Designing a nanobody against a PRD domain-containing protein

The starting design was a 116-residue nanobody (VHH) that sat side-on against a PRD domain-containing protein from Bacillaceae, holding it with its framework face and CDR3. All the structures and binding effects described here were computed, and none was measured.

Target sequence: MVQVQERLKILLEANVITKEASKIAAEAADRLGAQAPQAPLDMLITHLATALTRLERGEELEAPPESMFKEVQQSVYLQNAMEEIRWVENRLGSILPEKEQKFLQLHYVSNFQQMGGRSL

Starting nanobody: EVQLVESGGGQVETGGSLRLSCQASGSTIDKYFMAWFRQRPGKEREFVATISKGSDTTTYGSSVKGRFTISRDNAKSTVYLQMNSLKPEDTAVYYCYALSDWSESWGQGTQVTVSS

Computed backbone of the complex, before any changes:
């Protein structure tokens, strides 16, 4: 949690992300709890904050390679990821564009896979 | 995935200049937001300069604005930090940072020491 706040502070000061994106990203990190491994959490939070910033600034996400999302759609963690994305949408007060939803599914699934691997 | 290596650090007298380079490998950098950060002794890592993807729009920290210039050469996959009018408080480890929509990378850092 301390490293998440430092990460967000650096990105905010550099104008990579907005204040609102930083606040929502910090809340999303808290939802994952102390079990979240640090490196996957940093990646997730950075990309969540940049996604929300793109939305606020009217910027477009580059299309990802389609093959990346096949694994995501087959992941046992897809439902967990979708639950977190619904929380983000509720917190934001709007539905994310499909490209951004798929983008976040990738990062959340990856994060949950790291948490699940640790639990074994 | 992009890998970053900084160079050009060293010792310099107050008022002097240095030019840092950040060589990227594994990918081109034209799709990356690029930045320089630094960590001064006993301080948190702080941003120094940023350059956007696409438009090459730049942003600077208040303590370096007017003295430092970030630039990029996409053909060489290299980002530069020109540091002029150096002061002892610029002494730090300087880190290159790359962010795309799909990845991020940090360099290992290069030491800059500004003597009185």
């Amino acid at each position: 949690m301390v490293q998440v706040q430092e990460r967000l502070k650096i990105l905010l000061e550099a104008n990579v992300i907005t204040k609102e994106a930083s606040k929502i990203a910090a809340e999303a990190a808290d939802r994952l709890g102390a079990q979240a491994p640090q490196a996957p959490l940093d990646m997730l939070i950075t990309h969540l904050a940049t996604a929300l910033t793109r939305l606020e600034r009217g910027e477009e996400l580059e299309a990802p390679p389609e093959s990346m999302f096949k694994e995501v759609q087959q992941s046992v963690y897809l439902q967990n990821a979708m639950e977190e994305i619904r929380w983000v949408e509720n917190r934001l007060g709007s539905i994310l564009p499909e490209k951004e939803q798929k983008f976040l599914q990738l990062h959340y699934v990856s994060n949950f896979q790291q948490m699940g691997g640790r639990s074994l | 995935e992009v890998q970053l290596v900084e160079s050009g650090g060293g010792q310099v007298e107050t008022g002097g200049s240095l030019r840092l380079s950040c060589q990227a490998s594994g990918s081109t950098i034209d799709k990356y937001f690029m930045a320089w950060f630094r960590q001064r002794p006993g301080k948190e890592r702080e941003f120094v300069a940023t350059i956007s993807k696409g438009s090459d729009t730049t942003t600077y920290g208040s303590s370096v604005k007017g003295r430092f210039t970030i630039s990029r050469d996409n053909a060489k996959s290299t980002v530069y930090l020109q540091m002029n009018s150096l002061k002892p408080e610029d002494t730090a480890v300087y880190y290159c940072y790359a962010l795309s929509d799909w990845s991020e990378s940090w360099g290992q850092g290069t030491q800059v020491t500004v003597s009185s």

Numbering is sequential along each chain and follows no antibody scheme. The nanobody's framework lay along the target's first helix, with Phe37 and Arg45 against target Ile10, Phe47 against Glu13 and Ala14, and Glu44 paired with Lys9 but close to Glu6. In CDR1, Phe33 covered target Val16. In CDR3, Tyr97 met target Leu11, Leu99 met Thr46, and Glu104 formed a salt bridge with Arg7, while Asp101 and Trp102 engaged the target loop around Leu61. Each step was judged against the template, meaning the best design up to that point.

1. Lysine in place of Asp101, in CDR3, was predicted to be severely damaging. The aspartate had paired with target Arg54, rested on Leu61 and hydrogen-bonded to the Glu62 backbone. The variant could not be docked reliably, perhaps because the replacement turned attraction to Arg54 into repulsion.

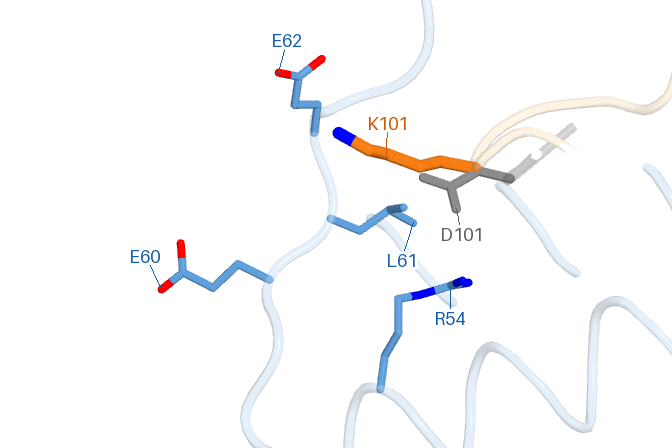
Lysine in place of Asp101 near target Arg54 and Glu60 to Glu62, with the old side chain gray, the new one orange and target residues blue. Each close-up shows one of several predicted models, with close polar atoms joined by dashes; the text goes by what most predictions agree on, which may be fewer bonds.

2. With valine in place of Lys31, in CDR1, the predicted effect was strongly negative. The lysine had only grazed target Glu62, yet the variant found no dependable position. Losing a positive charge near an acidic loop may have mattered, but so faint a contact hardly explained the result.

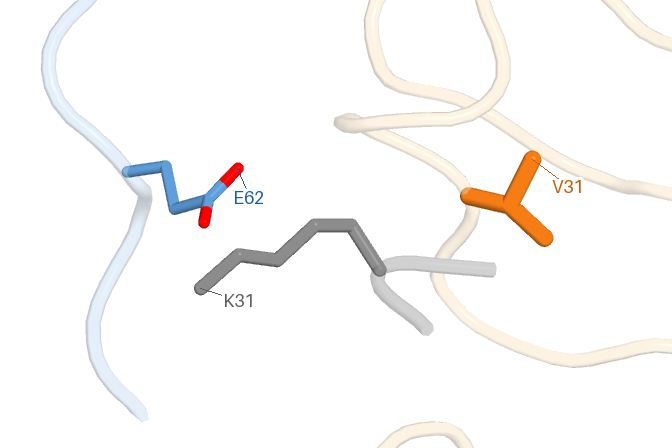
Valine in place of Lys31 near target Glu62, with the variant laid onto the earlier design's pose.

3. Lysine in place of Phe33, together with phenylalanine in place of Ser103 in CDR3, was predicted to be advantageous, and this design became the template. Lys33 gave up the contact with target Val16 and lay near the like-charged Arg57. The new Phe103 merely brushed target His47, as the serine had. Framework Trp106 settled against target Ile10, but the contacts at the replaced positions did not account for the gain.

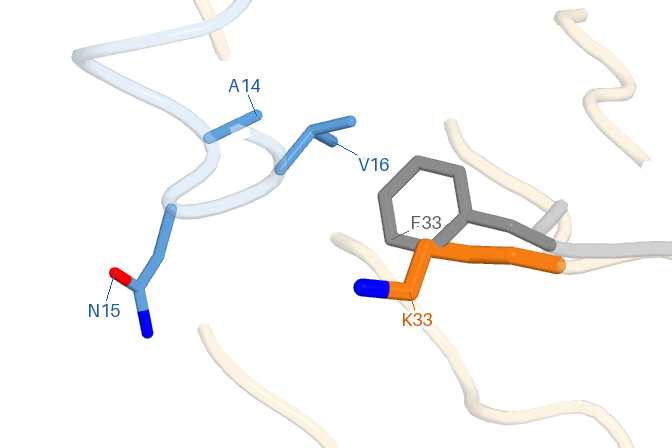
Lysine in place of Phe33, with target Ala14, Asn15 and Val16.

4. Putting serine back in place of the nanobody's Phe103 had a negative predicted effect. The serine only skimmed target Met43 and His47, and new contacts from Lys31 to target Glu62 and from Glu104 to Met43 did not compensate. This reversal showed that the phenylalanine contributed when Lys33 was present, though the contacts did not reveal how.

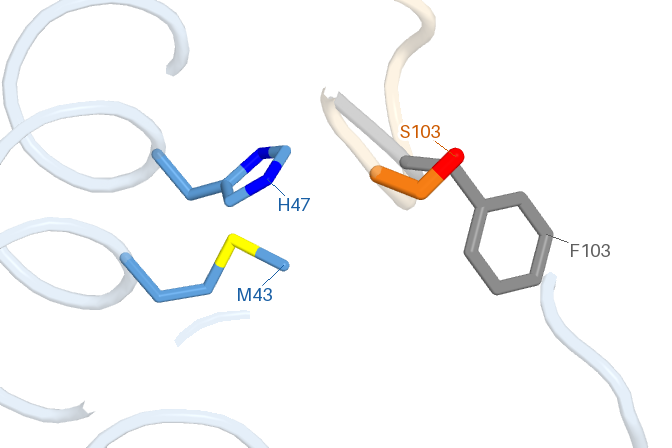
Serine in place of the nanobody's Phe103, beside target Met43 and His47.

5. Glutamine in place of Asp101 was predicted to be advantageous and was carried forward. It gave up the salt bridge to target Arg54 and a main-chain hydrogen bond to His47, but still lay against Arg54, Leu61 and Glu62, and now hydrogen-bonded to the backbone of Glu60 as well as Glu62. An amide can donate to backbone carbonyls without bringing negative charge near Glu62, which probably outweighed the lost ion pair. Nearby, Trp102 traded target Leu61 and Phe69 for Glu62, and Glu104 came to rest on Thr46.

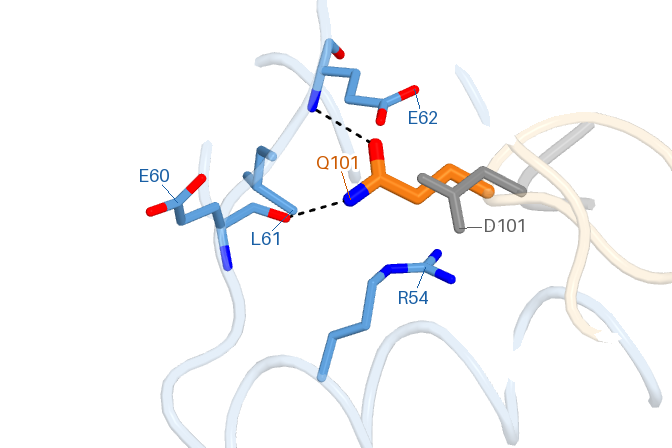
Glutamine in place of Asp101, with target Arg54, Glu60, Leu61 and Glu62.

6. The predicted effect of tyrosine in place of Gln101 was sharply negative. No trustworthy complex emerged. A rigid aromatic ring probably could neither fit between target Arg54 and the loop nor reproduce the amide's hydrogen bonds to the backbone.

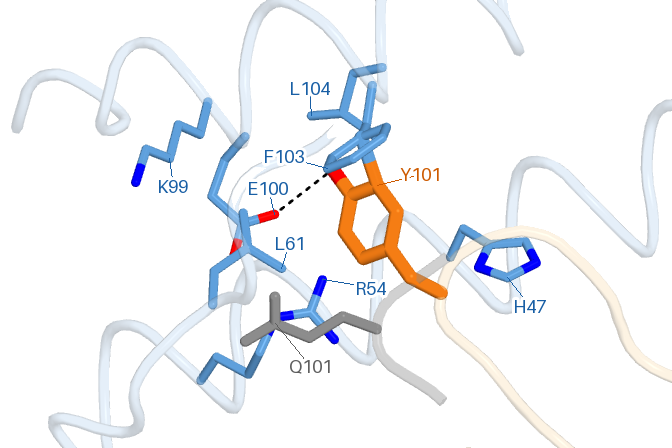
Tyrosine in place of Gln101, with target His47, Arg54, Leu61, Glu100 and Phe103 among the residues drawn.

7. Glutamine in place of the nanobody's Phe103 was predicted to be highly damaging. In the current template the ring lay on target Pro65 and Met68, whereas the glutamine made only glancing contact with Met43 and His47. Trp102 also lost target Ala63, and Glu104 lost Thr46. Taken with the serine result, this suggested that a large nonpolar side chain here helped to seat CDR3.

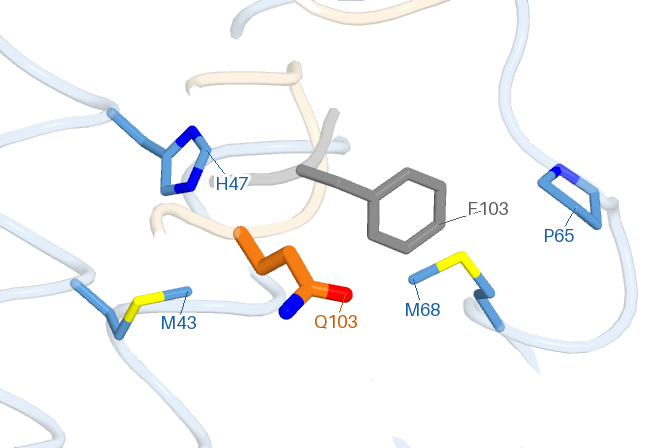
Glutamine in place of the nanobody's Phe103, with target Met43, His47, Pro65 and Met68.

8. For leucine in place of Glu104, in CDR3, the predicted effect was strongly negative. The glutamate had formed a salt bridge with target Arg7 and a hydrogen bond with Thr46. Leucine can make neither, which may be why the variant's placement was uncertain.

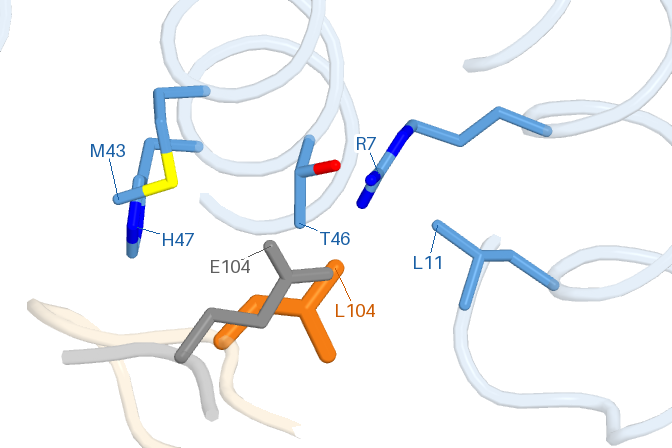
Leucine in place of Glu104 near target Arg7, Met43 and Thr46, with the variant laid onto the earlier design's pose.

9. Arginine in place of Lys31 and tyrosine in place of Gln101 were together predicted to be very damaging. In the template, Lys31 paired with target Glu62 and Gln101 held the loop backbone, but the variant could not be positioned with confidence. Tyrosine alone had done similar harm in step 6, so the arginine offered no rescue and its own effect remained unclear.

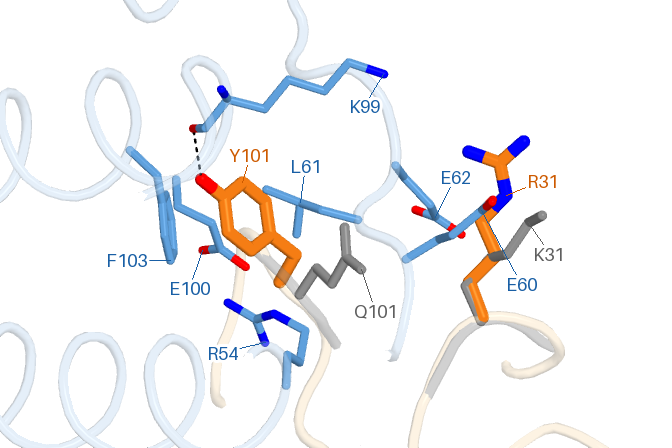
Tyrosine in place of Gln101 and arginine in place of Lys31, with target Arg54 and Glu60 to Glu62 among the residues drawn.

10. Arginine in place of Gln101, combined with aspartate in place of Glu104, had a large negative predicted effect. Again there was no reliable binding geometry. The arginine would have brought positive charge toward target Arg54, and the shorter acid may have fallen short of Arg7 and Thr46. Either replacement could have been responsible.

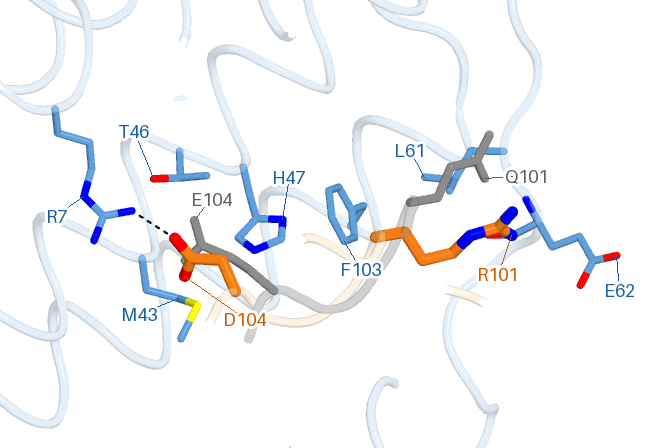
Arginine in place of Gln101 and aspartate in place of Glu104, with target Arg7, Thr46, Leu61 and Glu62 among the residues drawn.

11. Alanine in place of Gln101 was predicted to be severely damaging. The contacts with target Arg54 and the Glu60 to Glu62 loop disappeared, and the residue made only a main-chain hydrogen bond to His47. Trp102 regained target Leu61, but the nanobody's Phe103 left Pro65. Avoiding charge and bulk was apparently not enough, and the glutamine side chain itself seemed to be doing the work.

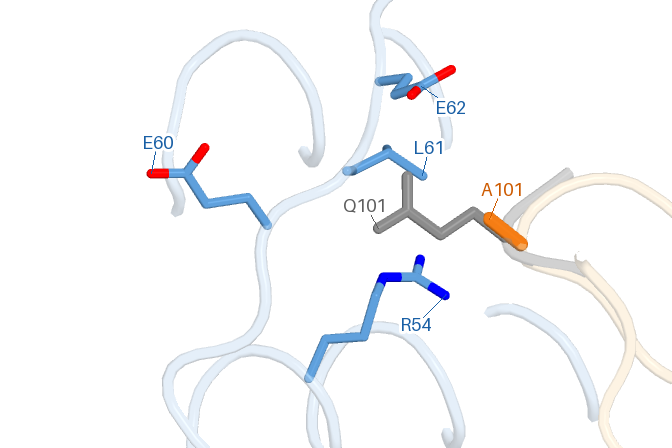
Alanine in place of Gln101, with target Arg54, Glu60, Leu61 and Glu62.

12. With leucine in place of the nanobody's Thr50, in CDR2, and tryptophan in place of Tyr97, the predicted effect was positive, and the pair entered the template. The tyrosine had rested on target Leu11, while the larger indole spanned Leu11 and Val16. Leu50 only brushed target Ala14 and Val16, where the threonine had sat firmly on Ala14, and Glu104 lost its hydrogen bond to Thr46. Fuller cover of this hydrophobic patch was a plausible cause, although neither replacement was tried alone.

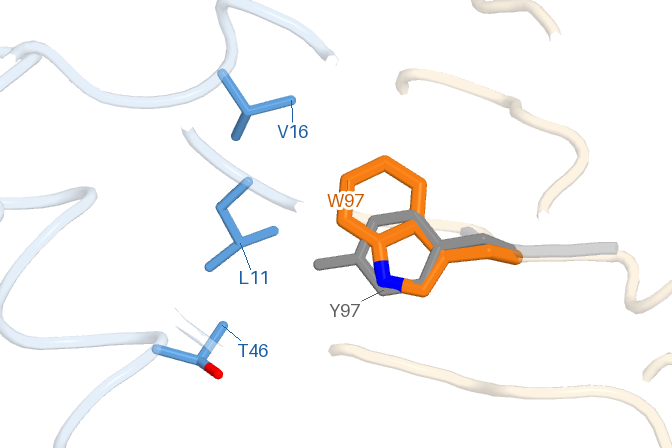
Tryptophan in place of Tyr97, with target Leu11, Val16 and Thr46.

13. Isoleucine in place of Trp102 was predicted to be damaging. The indole had lain along target Glu62 to Pro65 and against the target's Phe103, with a hydrogen bond to the Ala63 backbone. Isoleucine kept Pro64 and Phe103, reached Met68 and made a main-chain hydrogen bond to His47, but let go of the rest of the loop. Gln101 also slipped off target Arg54 and Glu62. The site seemed to need the breadth and hydrogen-bonding ability of tryptophan as well as its hydrophobicity.

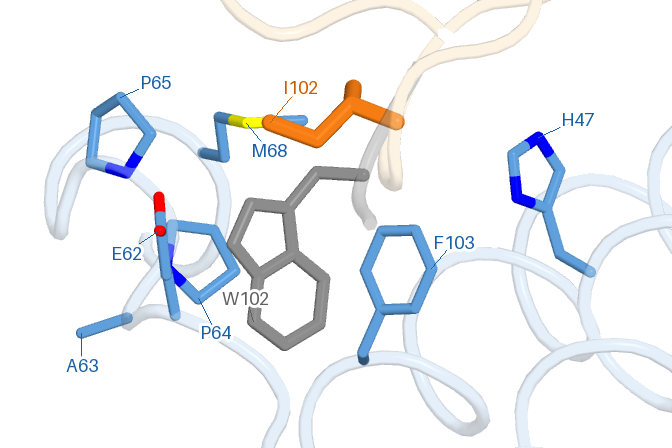
Isoleucine in place of Trp102, with target His47, Glu62 to Pro65, Met68 and Phe103.

14. Histidine in place of Lys31, along with asparagine in place of Lys33, had a strongly negative predicted effect. His31 gained a hydrogen bond to target Glu62, neither residue at position 33 made a lasting contact, and Trp106 lost target Ile10. These changes did not explain so large a fall, though removing positive charge from CDR1 may have contributed.

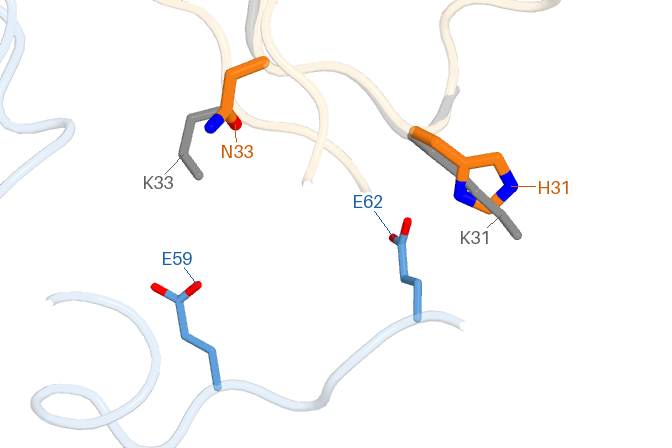
Histidine in place of Lys31 and asparagine in place of Lys33, with target Glu59 and Glu62.

15. Valine in place of Trp97 was predicted to be highly damaging. The model no longer settled on a credible complex. Valine is hydrophobic but was presumably too small to cover target Leu11 and Val16, consistent with the better results for tyrosine and tryptophan here.

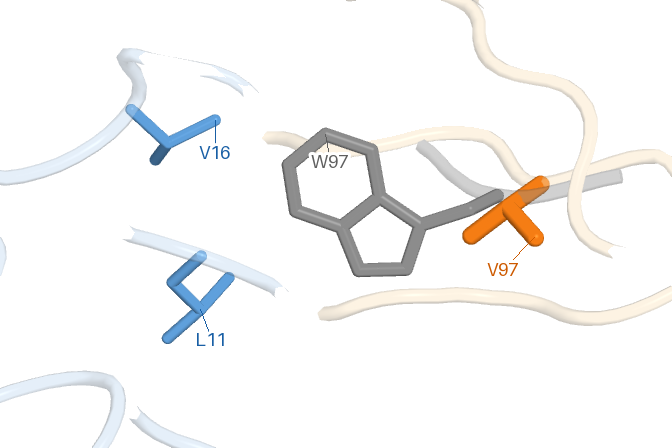
Valine in place of Trp97, beside target Leu11 and Val16.

16. For aspartate in place of Thr28, in CDR1, and aspartate in place of Gln101, the predicted effect was negative. Position 28 had no persistent target contact before or after. Asp101 restored the salt bridge to target Arg54, but lost the Glu60 backbone bond and again put negative charge beside Glu62. Trp102 returned to target Leu61 and Phe69, and the nanobody's Phe103 left Pro65. This largely reversed step 5, making Asp101 the likelier cause.

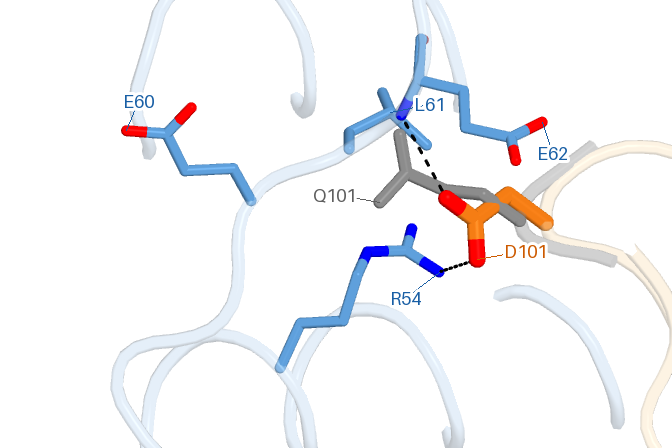
Aspartate in place of Gln101, with target Arg54, Glu60, Leu61 and Glu62.

17. Arginine in place of Lys31, this time alone, was predicted to be tolerated, with essentially no change, so the template stayed as it was. The arginine lay against target Glu62 and formed a salt bridge, where the lysine in this template had made only fleeting contact. The ion pair added no apparent benefit, perhaps because either basic residue already complemented the acidic loop.

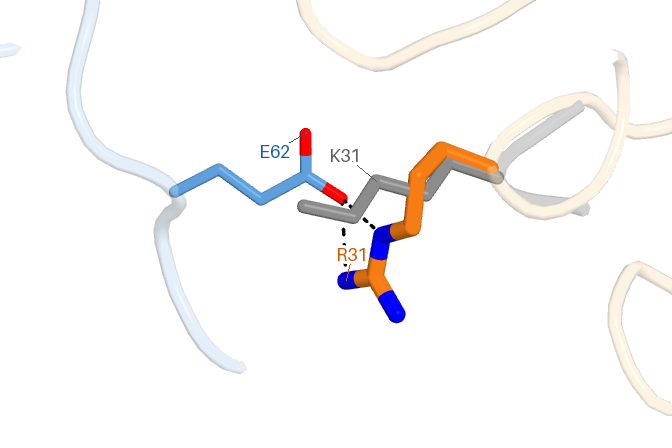
Arginine in place of Lys31, beside target Glu62.

The best design overall was the one from step 12, carrying Lys33, Leu50, Trp97, Gln101 and Phe103. It was predicted to be far better than the start, and its interface was modelled with confidence.

Final nanobody: EVQLVESGGGQVETGGSLRLSCQASGSTIDKYKMAWFRQRPGKEREFVALISKGSDTTTYGSSVKGRFTISRDNAKSTVYLQMNSLKPEDTAVYYCWALSQWFESWGQGTQVTVSS

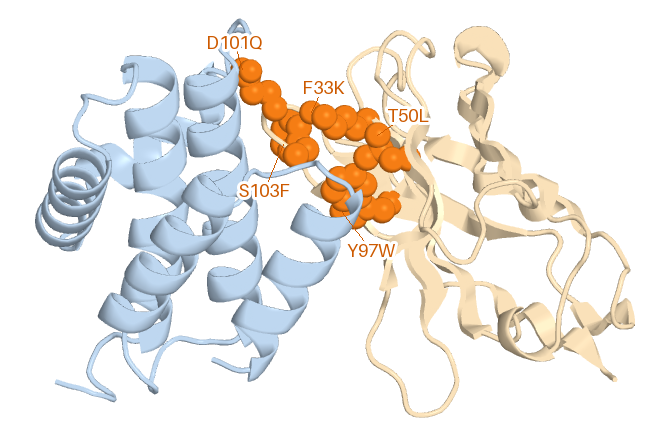
The whole final complex, with the target pale blue, the nanobody pale orange and the side chains that differ from the start as orange spheres.

For this target, the predictions favored an interface carried by CDR3 and supported by the framework, with Phe37, Phe47 and Trp106 on the target's first helix and Glu44 paired with its Lys9. On the nanobody, they favored a large aromatic at 97 over target Leu11 and Val16, and a neutral glutamine at 101 to hydrogen-bond to the backbone of Glu60 and Glu62. They also favored tryptophan at 102 along the target's Glu62 to Pro65 loop, phenylalanine at 103 on Pro65 and Met68, glutamate at 104 facing Arg7, and lysine or arginine at 31 near Glu62. The separate value of Lys33 and Leu50 remained unsettled. The predictions argued against smaller aliphatic residues at 97 or 102, polar ones at 103, and loss of the charge at 31 or 104. At 101, charged, aromatic and very small side chains all fared worse than glutamine, even when aspartate supplied a salt bridge.